# Tuning an antibody against a Pseudomonas cold-shock domain

The starting design is an antibody Fv, a pair of heavy-chain and light-chain variable domains, set against a cold-shock domain (CSD) protein from Pseudomonas. The structures and outcomes that follow come from a computational model and have not been checked by experiment. Residues are numbered sequentially along each chain, not by an antibody numbering scheme.

Target: MSEAKVAKVKMFNTKLKAGFLDYEIDEDDVVLPSEAVGSLDLKNGDEVSFEVIKKGDKHHATNVKLK

Starting design: VH: QVQLVQSGAEVKKPGASVKVSCKASGFTFTEFLIHWVRQAPGQRLEWMGWIRPFDGDTIYDAKFQGRVTITRDTSASTAYMELSSLRSEDTAVYYCARDNIVENDNEVWGQGTLVTVSS VL: DIVMTQSPDSLAVSLGERATINCKSSQSLYDENFGAIDLAWYQQKPGQPPKLLIYWASKRASGVPDRFSGSGSGTDFTLTISSLQAEDVAVYYCKQDLYVSTFGGGTKVEIK

Predicted starting complex, target first:
């Protein structure tokens, strides 16, 4: 298990309940997908802990928890 | 290949309902909003509403509130739009579209479904 | 409700000349949560679905020719076609998408 990472939520789409994390891998911010947000009540600027998985050509957050 | 494929054309009488399907392929269905937009012949585009397929939540334009129902079946990667109490002015091409908000430049539209409402 | 007003309703432009289309919103389209201006431009040809040209007011979508550009801020937005080509004959729409979506009334572009 890799160590959990911490970053702020950015560019959060409240309609989709998805966005990005201010954590860059290969010049792209990590995607915060709707599945990882789940029932969390997130907004732009919230700090979360997360793990990264690669999905297609993007990096996605998983195991997301509000700090 | 990101695609939205809609069900075929429909002819309906006033007072009936129509349900148009929109099947997604080539992307993870639950990661995007699905919008429904219609266009009457020779008229402008008219937004009807969106659904968040992840949890099924919807918002409708006030013009259609009470007559439109947008749903989805995540196991079939398919969204549906049902419009009830049809009138002749509901004759239009109905489109579904995947929004581009998270993946900025990857907006995709279905081919459109002509719904004709005539006596 | 946000009102989107496009002008002109129609526009005739000679091949190779500049076409300019305006869109005005009744309120600011800046989305503080997303951090961008939620204004898009679409091209629609007869019998086809709309095609996204510009998003976030000024960002060109993939595969859209360089002659298409978007600009503006606040409530006033412009789509420019720097050198009109025959294939650019279409109706163009602006759209806001803050919470609900609203399309402008459209601008028909024709060859003069």
């Amino acid at each position: 298990m890799s160590e959990a990472k911490v970053a702020k939520v950015k560019m959060f789409n409240t309609k989709l309940k998805a966005g990005f994390l201010d954590y860059e891998i290969d010049e792209d911010d990590v995607v915060l997908p709707s599945e990882a947000v789940g029932s969390l009540d997130l907004k732009n600027g919230d700090e979360v802990s997360f793990e990264v998985i690669k999905k297609g050509d993007k990096h996605h957050a998983t195991n997301v928890k509000l700090k | 290949q990101v695609q939205l494929v809609q069900s075929g054309a429909e002819v309906k009488k006033p007072g009936a309902s129509v349900k148009v399907s929109c099947k997604a392929s080539g992307f993870t269905f639950t990661e995007f909003l699905i919008h429904w937009v219609r266009q009457a012949p020779g008229q402008r585009l008219e937004w009807m509403g969106w659904i968040r397929p992840f949890d099924g939540d919807t918002i409708y334009d006030a013009k259609f509130q009470g007559r439109v129902t947008i749903t989805r079946d995540t196991s079939a990667s398919t969204a549906y739009m049902e419009l009830s109490s049809l009138r002749s002015e509901d004759t239009a091409v109905y489109y579904c579209a995947r929004d581009n908000i998270v993946e900025n430049d990857n907006e995709v539209w279905g081919q459109g479904t002509l719904v004709t409402v005539s006596s | 409700d946000i009102v989107m007003t496009q002008s002109p309703d129609s526009l005739a432009v000679s091949l190779g000349e500049r076409a300019t289309i305006n869109c005005k919103s009744s309120q600011s389209l800046y989305d503080e949560n997303f951090g961008a201006i939620d204004l898009a431009w679409y091209q629609q040809k007869p019998g086809q679905p709309p095609k996204l040209l510009i998003y976030w007011a000024s960002k060109r979508a993939s595969g859209v020719p360089d002659r298409f550009s978007g600009s503006g801020s606040g409530t006033d937005f412009t789509l420019t076609i720097s050198s009109l080509q025959a294939e650019d004959v279409a109706v163009y729409y602006c759209k806001q998408d803050l919470y609900v979506s609203t399309f402008g009334g459209g601008t028909k572009v024709e060859i003069k």

The antibody sits over a target loop running from Met11 to Phe20. Heavy-chain Leu33, Trp50, Arg52, Ile101 and Val102 gather around the middle and end of this loop, while light-chain Asn33, Phe34 and Trp56 meet its beginning. Light-chain Asp97 forms a salt bridge with target Lys15. To one side, heavy-chain Phe54 rests by a short target helix, and heavy-chain Glu31 pairs with target Lys55.

## Round 1: Heavy-chain position 52

The first mutation takes heavy-chain arginine 52, in CDR-H2, to glycine. The arginine hydrogen-bonds to the backbone of target Lys15 and lies against Leu16 and Lys17, close to the latter's like charge.

The modelled interaction gets weaker, so the starting design remains the running best. The model cannot place the mutant with confidence. The arginine's hydrogen bond and packing probably outweigh any repulsion.

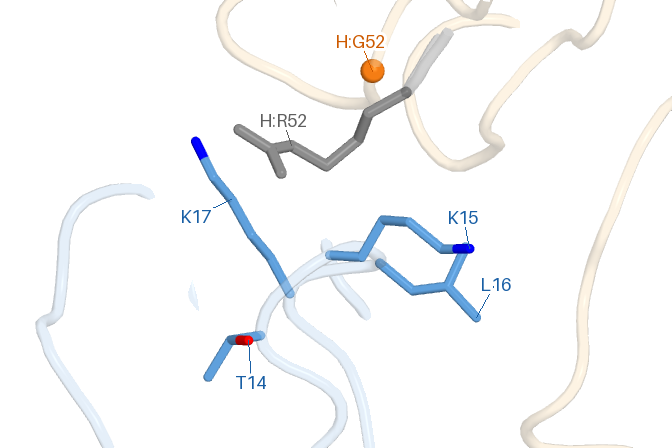
Heavy-chain arginine 52 to glycine beside target Thr14 to Lys17, with the old side chain gray, the new one orange and target residues blue. Only one of the repeated predictions is pictured each time, with dashes for its possible hydrogen bonds; the text follows the consensus of the predictions, so the two can differ.

## Round 2: Heavy-chain position 101

Heavy-chain isoleucine 101, which touches target Asn13 from CDR-H3, becomes valine.

Predicted binding is essentially unchanged, and isoleucine stays. The shorter valine makes no consistent contact with the target, suggesting that the isoleucine's contact contributes little.

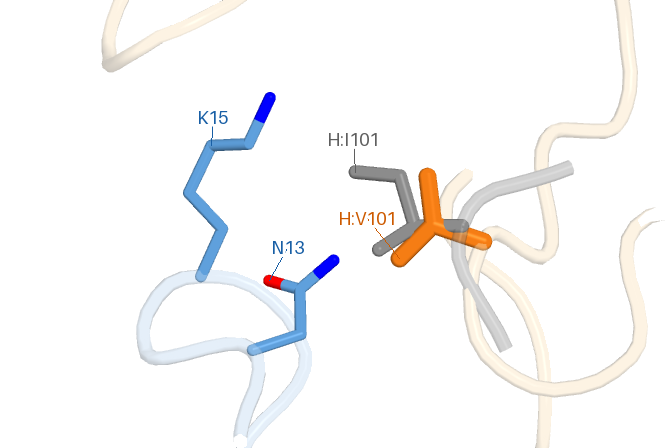
Heavy-chain isoleucine 101 to valine, with target Asn13 and Lys15.

## Round 3: Heavy-chain position 54

This round changes heavy-chain phenylalanine 54 to tyrosine. The original ring lies against target Ser34, Glu35 and Gly38.

The predicted effect is neutral, so the mutation is not kept. Tyrosine still covers Ser34 and Glu35, though not Gly38. Either ring seems to serve, and the added hydroxyl brings no evident benefit.

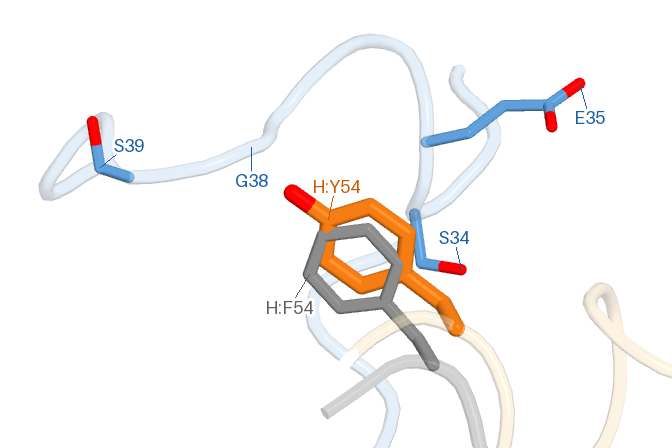
Heavy-chain phenylalanine 54 to tyrosine, with target Ser34, Glu35, Gly38 and Ser39.

## Round 4: Heavy-chain position 101

Heavy-chain isoleucine 101, still resting on target Asn13, now becomes proline.

This design is predicted to bind better and becomes the running best. Proline contacts target Lys15 and Leu16 as well as Asn13, and light-chain Asp38 gains a salt bridge with Lys15. Meanwhile, heavy-chain Phe54 leaves target Ser34, and light-chain Trp56 leaves target Met11. Proline restricts the backbone, so it may hold CDR-H3 in a shape that fits the target loop.

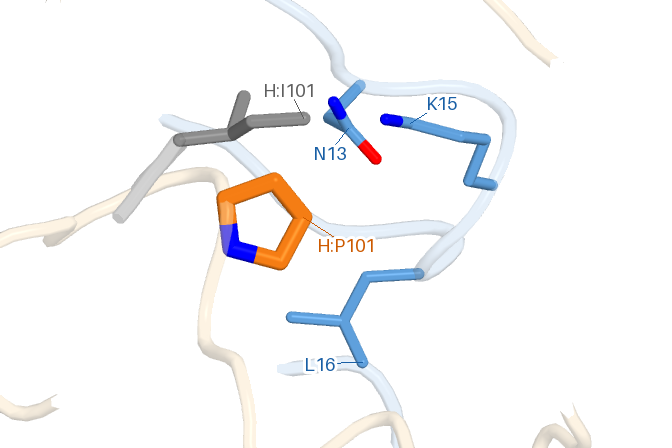
Heavy-chain isoleucine 101 to proline, with target Asn13, Lys15 and Leu16.

## Round 5: Heavy-chain position 103

Heavy-chain glutamate 103 lies along target Lys58 and forms a salt bridge with it. Here it becomes phenylalanine.

The result is a predicted gain, and Phe103 joins Pro101 in the running best. The ring stays against Lys58 and also reaches target Phe20 and Val31. Covering these hydrophobic residues is probably worth more than the salt bridge, since a surface ion pair must compete with water.

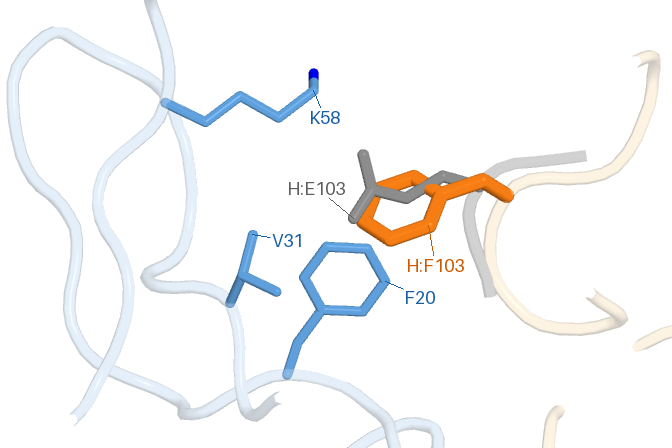
Heavy-chain glutamate 103 to phenylalanine, with target Phe20, Val31 and Lys58.

## Round 6: Heavy-chain position 31

In CDR-H1, heavy-chain glutamate 31, the salt-bridge partner of target Lys55, becomes leucine.

The modelled interaction gets much weaker, and glutamate stays. Leucine only grazes target Leu16, Pro33 and Glu35, although light-chain Phe34 picks up target Asn13. Unlike the previous round, this trade gives up an ion pair without finding a hydrophobic patch to cover, which likely explains the difference.

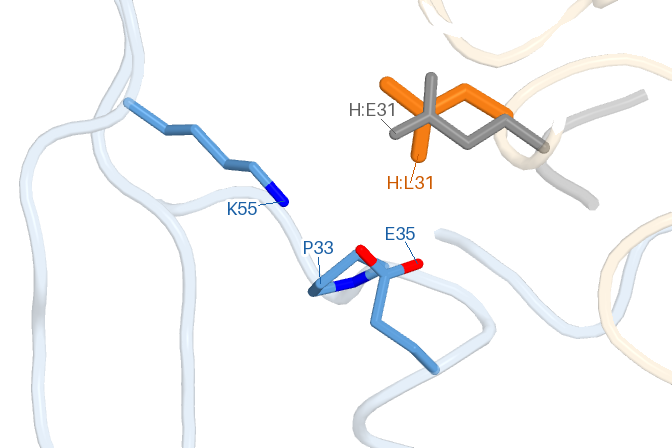
Heavy-chain glutamate 31 to leucine, with target Pro33, Glu35 and Lys55.

## Round 7: Light-chain positions 33, 35 and 97

Three light-chain mutations arrive together: asparagine 33 to glutamate, glycine 35 to arginine and aspartate 97 to glycine. In the running best, Asn33 makes a backbone hydrogen bond to target Asn44, and Gly35 has no regular partner. Asp97 holds target Lys15 through both a salt bridge and a backbone hydrogen bond.

Their combined predicted effect is negative, and none is kept. Glu33 lies against target Asn13 and hydrogen-bonds to Thr14, while Arg35 finds no lasting contact. Heavy-chain Val102 adds target Met11 and Asn13. Gly97 retains the backbone hydrogen bond but cannot form the salt bridge, a plausible cause that this round does not isolate.

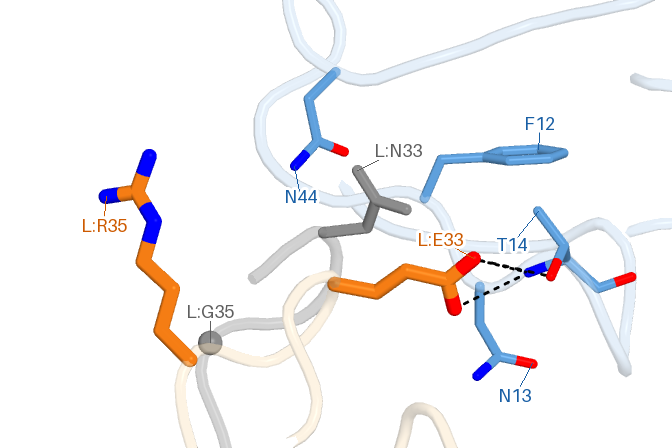
Light-chain asparagine 33 to glutamate and glycine 35 to arginine, with target Phe12, Asn13, Thr14 and Asn44.

## Round 8: Heavy-chain position 101

Heavy-chain proline 101, currently against target Asn13 and Leu16, becomes leucine.

A large predicted loss follows, so proline remains. Leucine touches target Asn13 and Lys15 but not Leu16, and light-chain Asn33 gains target Thr14. With isoleucine and valine performing alike and proline ahead of both isoleucine and leucine, backbone shape probably matters more here than hydrophobic bulk.

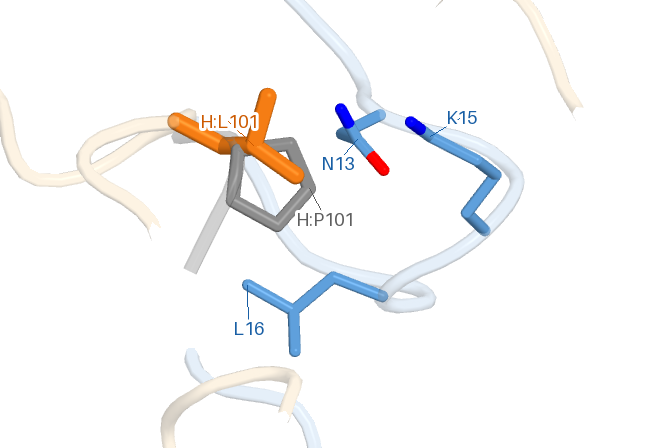
Heavy-chain proline 101 to leucine, with target Asn13, Lys15 and Leu16.

## Round 9: Heavy-chain position 54

The next mutation is heavy-chain phenylalanine 54 to aspartate. At this stage the ring rests on target Gly38.

The mutant is predicted to bind worse and is set aside. Aspartate merely brushes target Ser34 and Glu35. It lacks the broad face that phenylalanine and tyrosine share, and its negative charge may be unwelcome near Glu35.

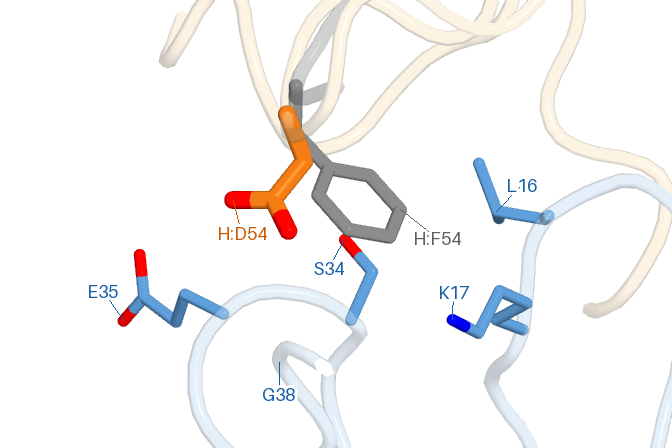
Heavy-chain phenylalanine 54 to aspartate, with target Leu16, Lys17, Ser34, Glu35 and Gly38.

## Round 10: Heavy-chain position 52 and light-chain positions 97 and 98

This round combines heavy-chain arginine 52 to tyrosine with light-chain aspartate 97 to glycine and leucine 98 to glutamate. All three original residues meet target Lys15: Arg52 bonds to its backbone while covering Leu16 and Lys17, Asp97 supplies a salt bridge and a hydrogen bond, and Leu98 touches it lightly.

The predicted effect is strongly negative, and the set is dropped. No reliable bound arrangement emerges, so there are no new contacts to interpret. Disturbing Lys15 from both chains may be responsible, but the mutations cannot be judged separately.

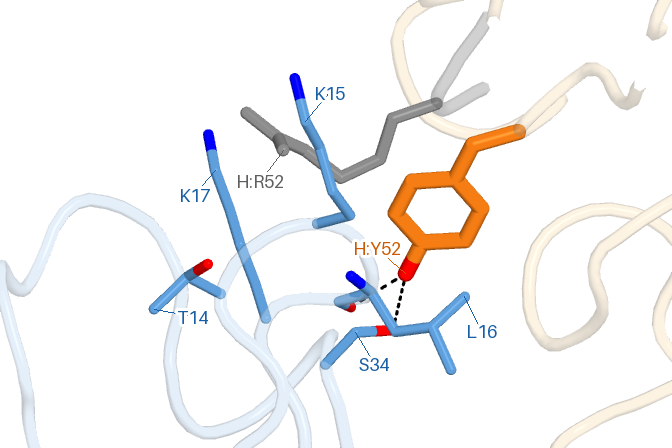
Heavy-chain arginine 52 to tyrosine, with target Thr14 to Lys17 and Ser34.

## Round 11: Heavy-chain position 33

Heavy-chain leucine 33 sits against target Lys15 and Leu16. It is changed to tyrosine.

Predicted binding falls sharply, and leucine is retained. Again the model is unsure where the antibody sits. One possible reading is that the larger, rigid ring does not fit the space that leucine fills.

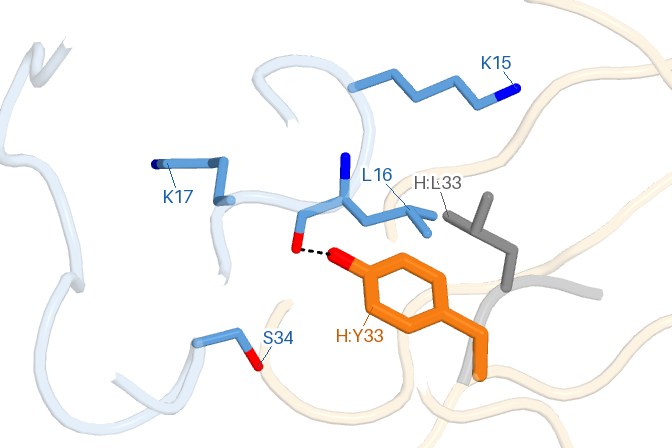
Heavy-chain leucine 33 to tyrosine, with target Lys15, Leu16, Lys17 and Ser34.

## Round 12: Light-chain position 34

In CDR-L1, light-chain phenylalanine 34, which leans on target Met11, becomes leucine.

The modelled interaction gets weaker, leaving the running best as it was. Leucine keeps Met11 and adds target Asn13, so the contacts alone do not explain the result. An aromatic face may simply suit methionine better.

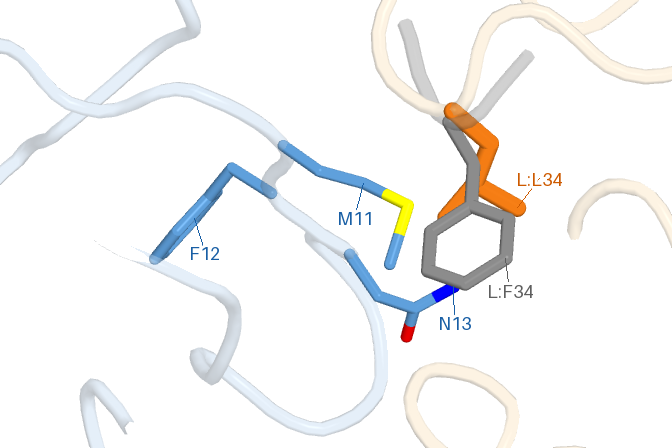
Light-chain phenylalanine 34 to leucine, with target Met11, Phe12 and Asn13.

## Round 13: Heavy-chain position 102

Heavy-chain valine 102 nestles against target Ala18, Gly19 and Phe20. This round makes it serine.

The design is predicted to bind far worse, so valine stays. Serine only skims those residues, along with target Met11 and Asn13. Light-chain Phe34 gains Asn13, but heavy-chain Glu31, Phe54 and Pro101 lose target Lys55, Gly38 and Leu16, respectively. A small polar side chain probably leaves this nonpolar patch underfilled and unsettles the wider interface.

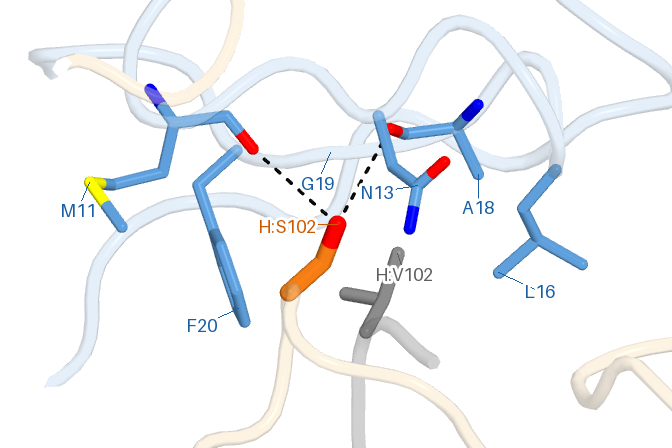
Heavy-chain valine 102 to serine, with target Met11, Asn13, Leu16, Ala18, Gly19 and Phe20.

## Round 14: Heavy-chain position 102 and light-chain positions 36 and 99

Heavy-chain valine 102 to isoleucine comes with light-chain alanine 36 to lysine and tyrosine 99 to leucine. Val102 covers target Ala18 to Phe20, Ala36 has no stable contact, and Tyr99 just reaches target Lys15.

Together they give a predicted gain, and all three enter the running best. Ile102 covers the same patch, while Lys36 and Leu99 make only glancing contact with target Met11 and Lys15, respectively. Light-chain Phe34 gains target Phe12 and Asn13, and heavy-chain Phe103 loses target Val31. Isoleucine may fill the patch more fully, but the credit belongs to the set.

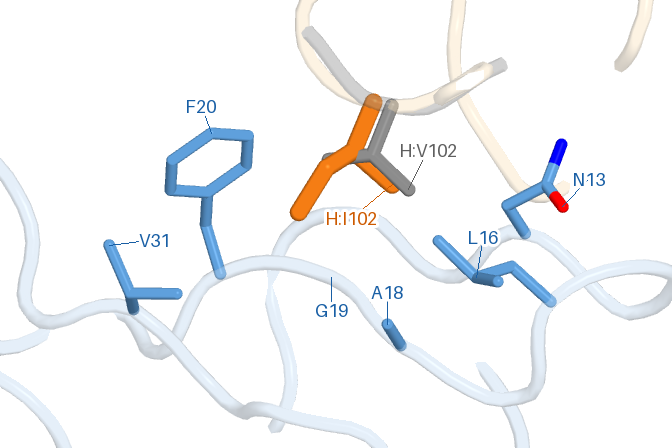
Heavy-chain valine 102 to isoleucine, with target Asn13, Leu16, Ala18, Gly19, Phe20 and Val31.

## Round 15: Light-chain position 35

Light-chain glycine 35, which makes no steady contact, becomes arginine, this time on its own.

Predicted binding holds level, and glycine is kept. Arginine only brushes target Lys10 and Asn44, as expected at the edge of an interface. This hints that the other mutations caused the predicted loss in round 7, though the surrounding design has since changed.

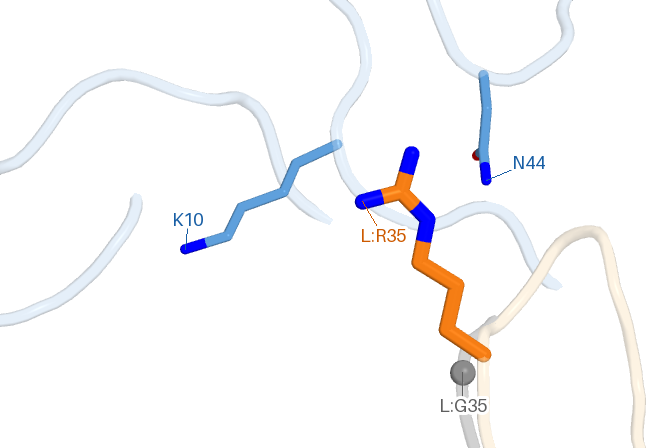
Light-chain glycine 35 to arginine, with target Lys10 and Asn44.

## Round 16: Heavy-chain position 103

Heavy-chain phenylalanine 103, now against target Phe20 and Lys58, becomes serine.

The predicted effect is negative, so phenylalanine stays. Serine makes no sustained contact with the target. This supports the inference that the predicted gain in round 5 comes from the ring's packing and not merely from removing glutamate.

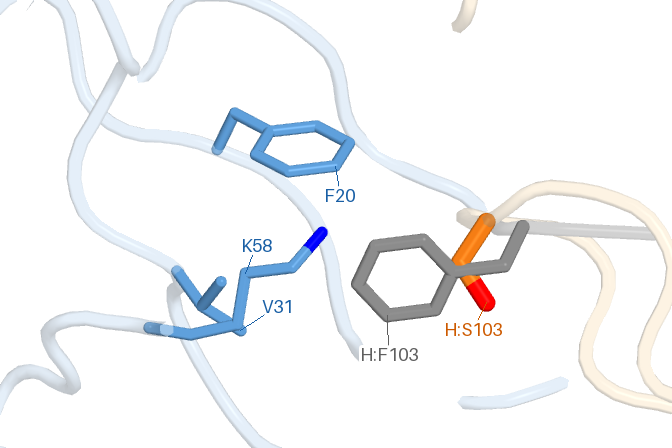
Heavy-chain phenylalanine 103 to serine, with target Phe20, Val31 and Lys58.

## The best design

The best design overall comes from round 14. It carries heavy-chain Pro101, Ile102 and Phe103 with light-chain Lys36 and Leu99. It is predicted to bind far better than the starting design, and the model is confident in its interface.

Final design: VH: QVQLVQSGAEVKKPGASVKVSCKASGFTFTEFLIHWVRQAPGQRLEWMGWIRPFDGDTIYDAKFQGRVTITRDTSASTAYMELSSLRSEDTAVYYCARDNPIFNDNEVWGQGTLVTVSS VL: DIVMTQSPDSLAVSLGERATINCKSSQSLYDENFGKIDLAWYQQKPGQPPKLLIYWASKRASGVPDRFSGSGSGTDFTLTISSLQAEDVAVYYCKQDLLVSTFGGGTKVEIK

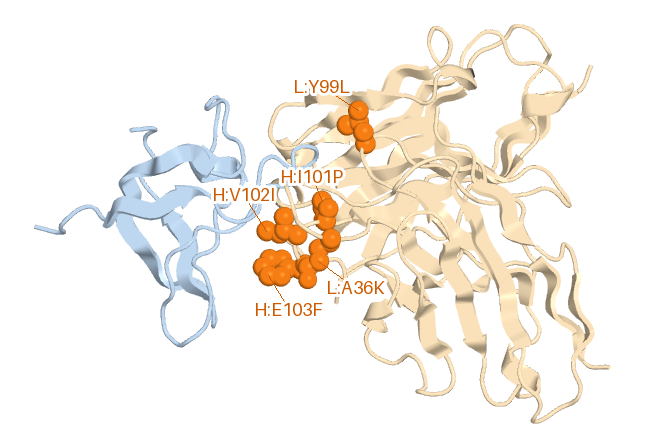
The whole final complex, with the target pale blue, the antibody pale orange and side chains that differ from the start as orange spheres.

## What this target wants from a binder

The predictions favor a close hold on target Lys15 and Leu16. Heavy-chain Arg52 supplies a hydrogen bond to the target backbone, heavy-chain Leu33 and Trp50 provide packing, and acidic light-chain Asp38 and Asp97 pair with the lysine. Asp97 changes only alongside other mutations, and Asp38 and Trp50 never change, so their individual worth is less certain.

In CDR-H3, the model prefers proline at heavy-chain 101, a branched hydrophobic residue at 102 against target Ala18 to Phe20, and phenylalanine at 103 against target Phe20 and Lys58. Around this core it favors glutamate at heavy-chain 31 for target Lys55, an aromatic ring at heavy-chain 54 by the helix, and phenylalanine at light-chain 34 over target Met11.

The predictions argue against serine at heavy-chain 102 or 103, leucine at 101, aspartate at 54, tyrosine at 33 and removing the side chain at 52. They also argue against trading a salt bridge for a hydrophobic residue unless that residue has a nonpolar surface to cover.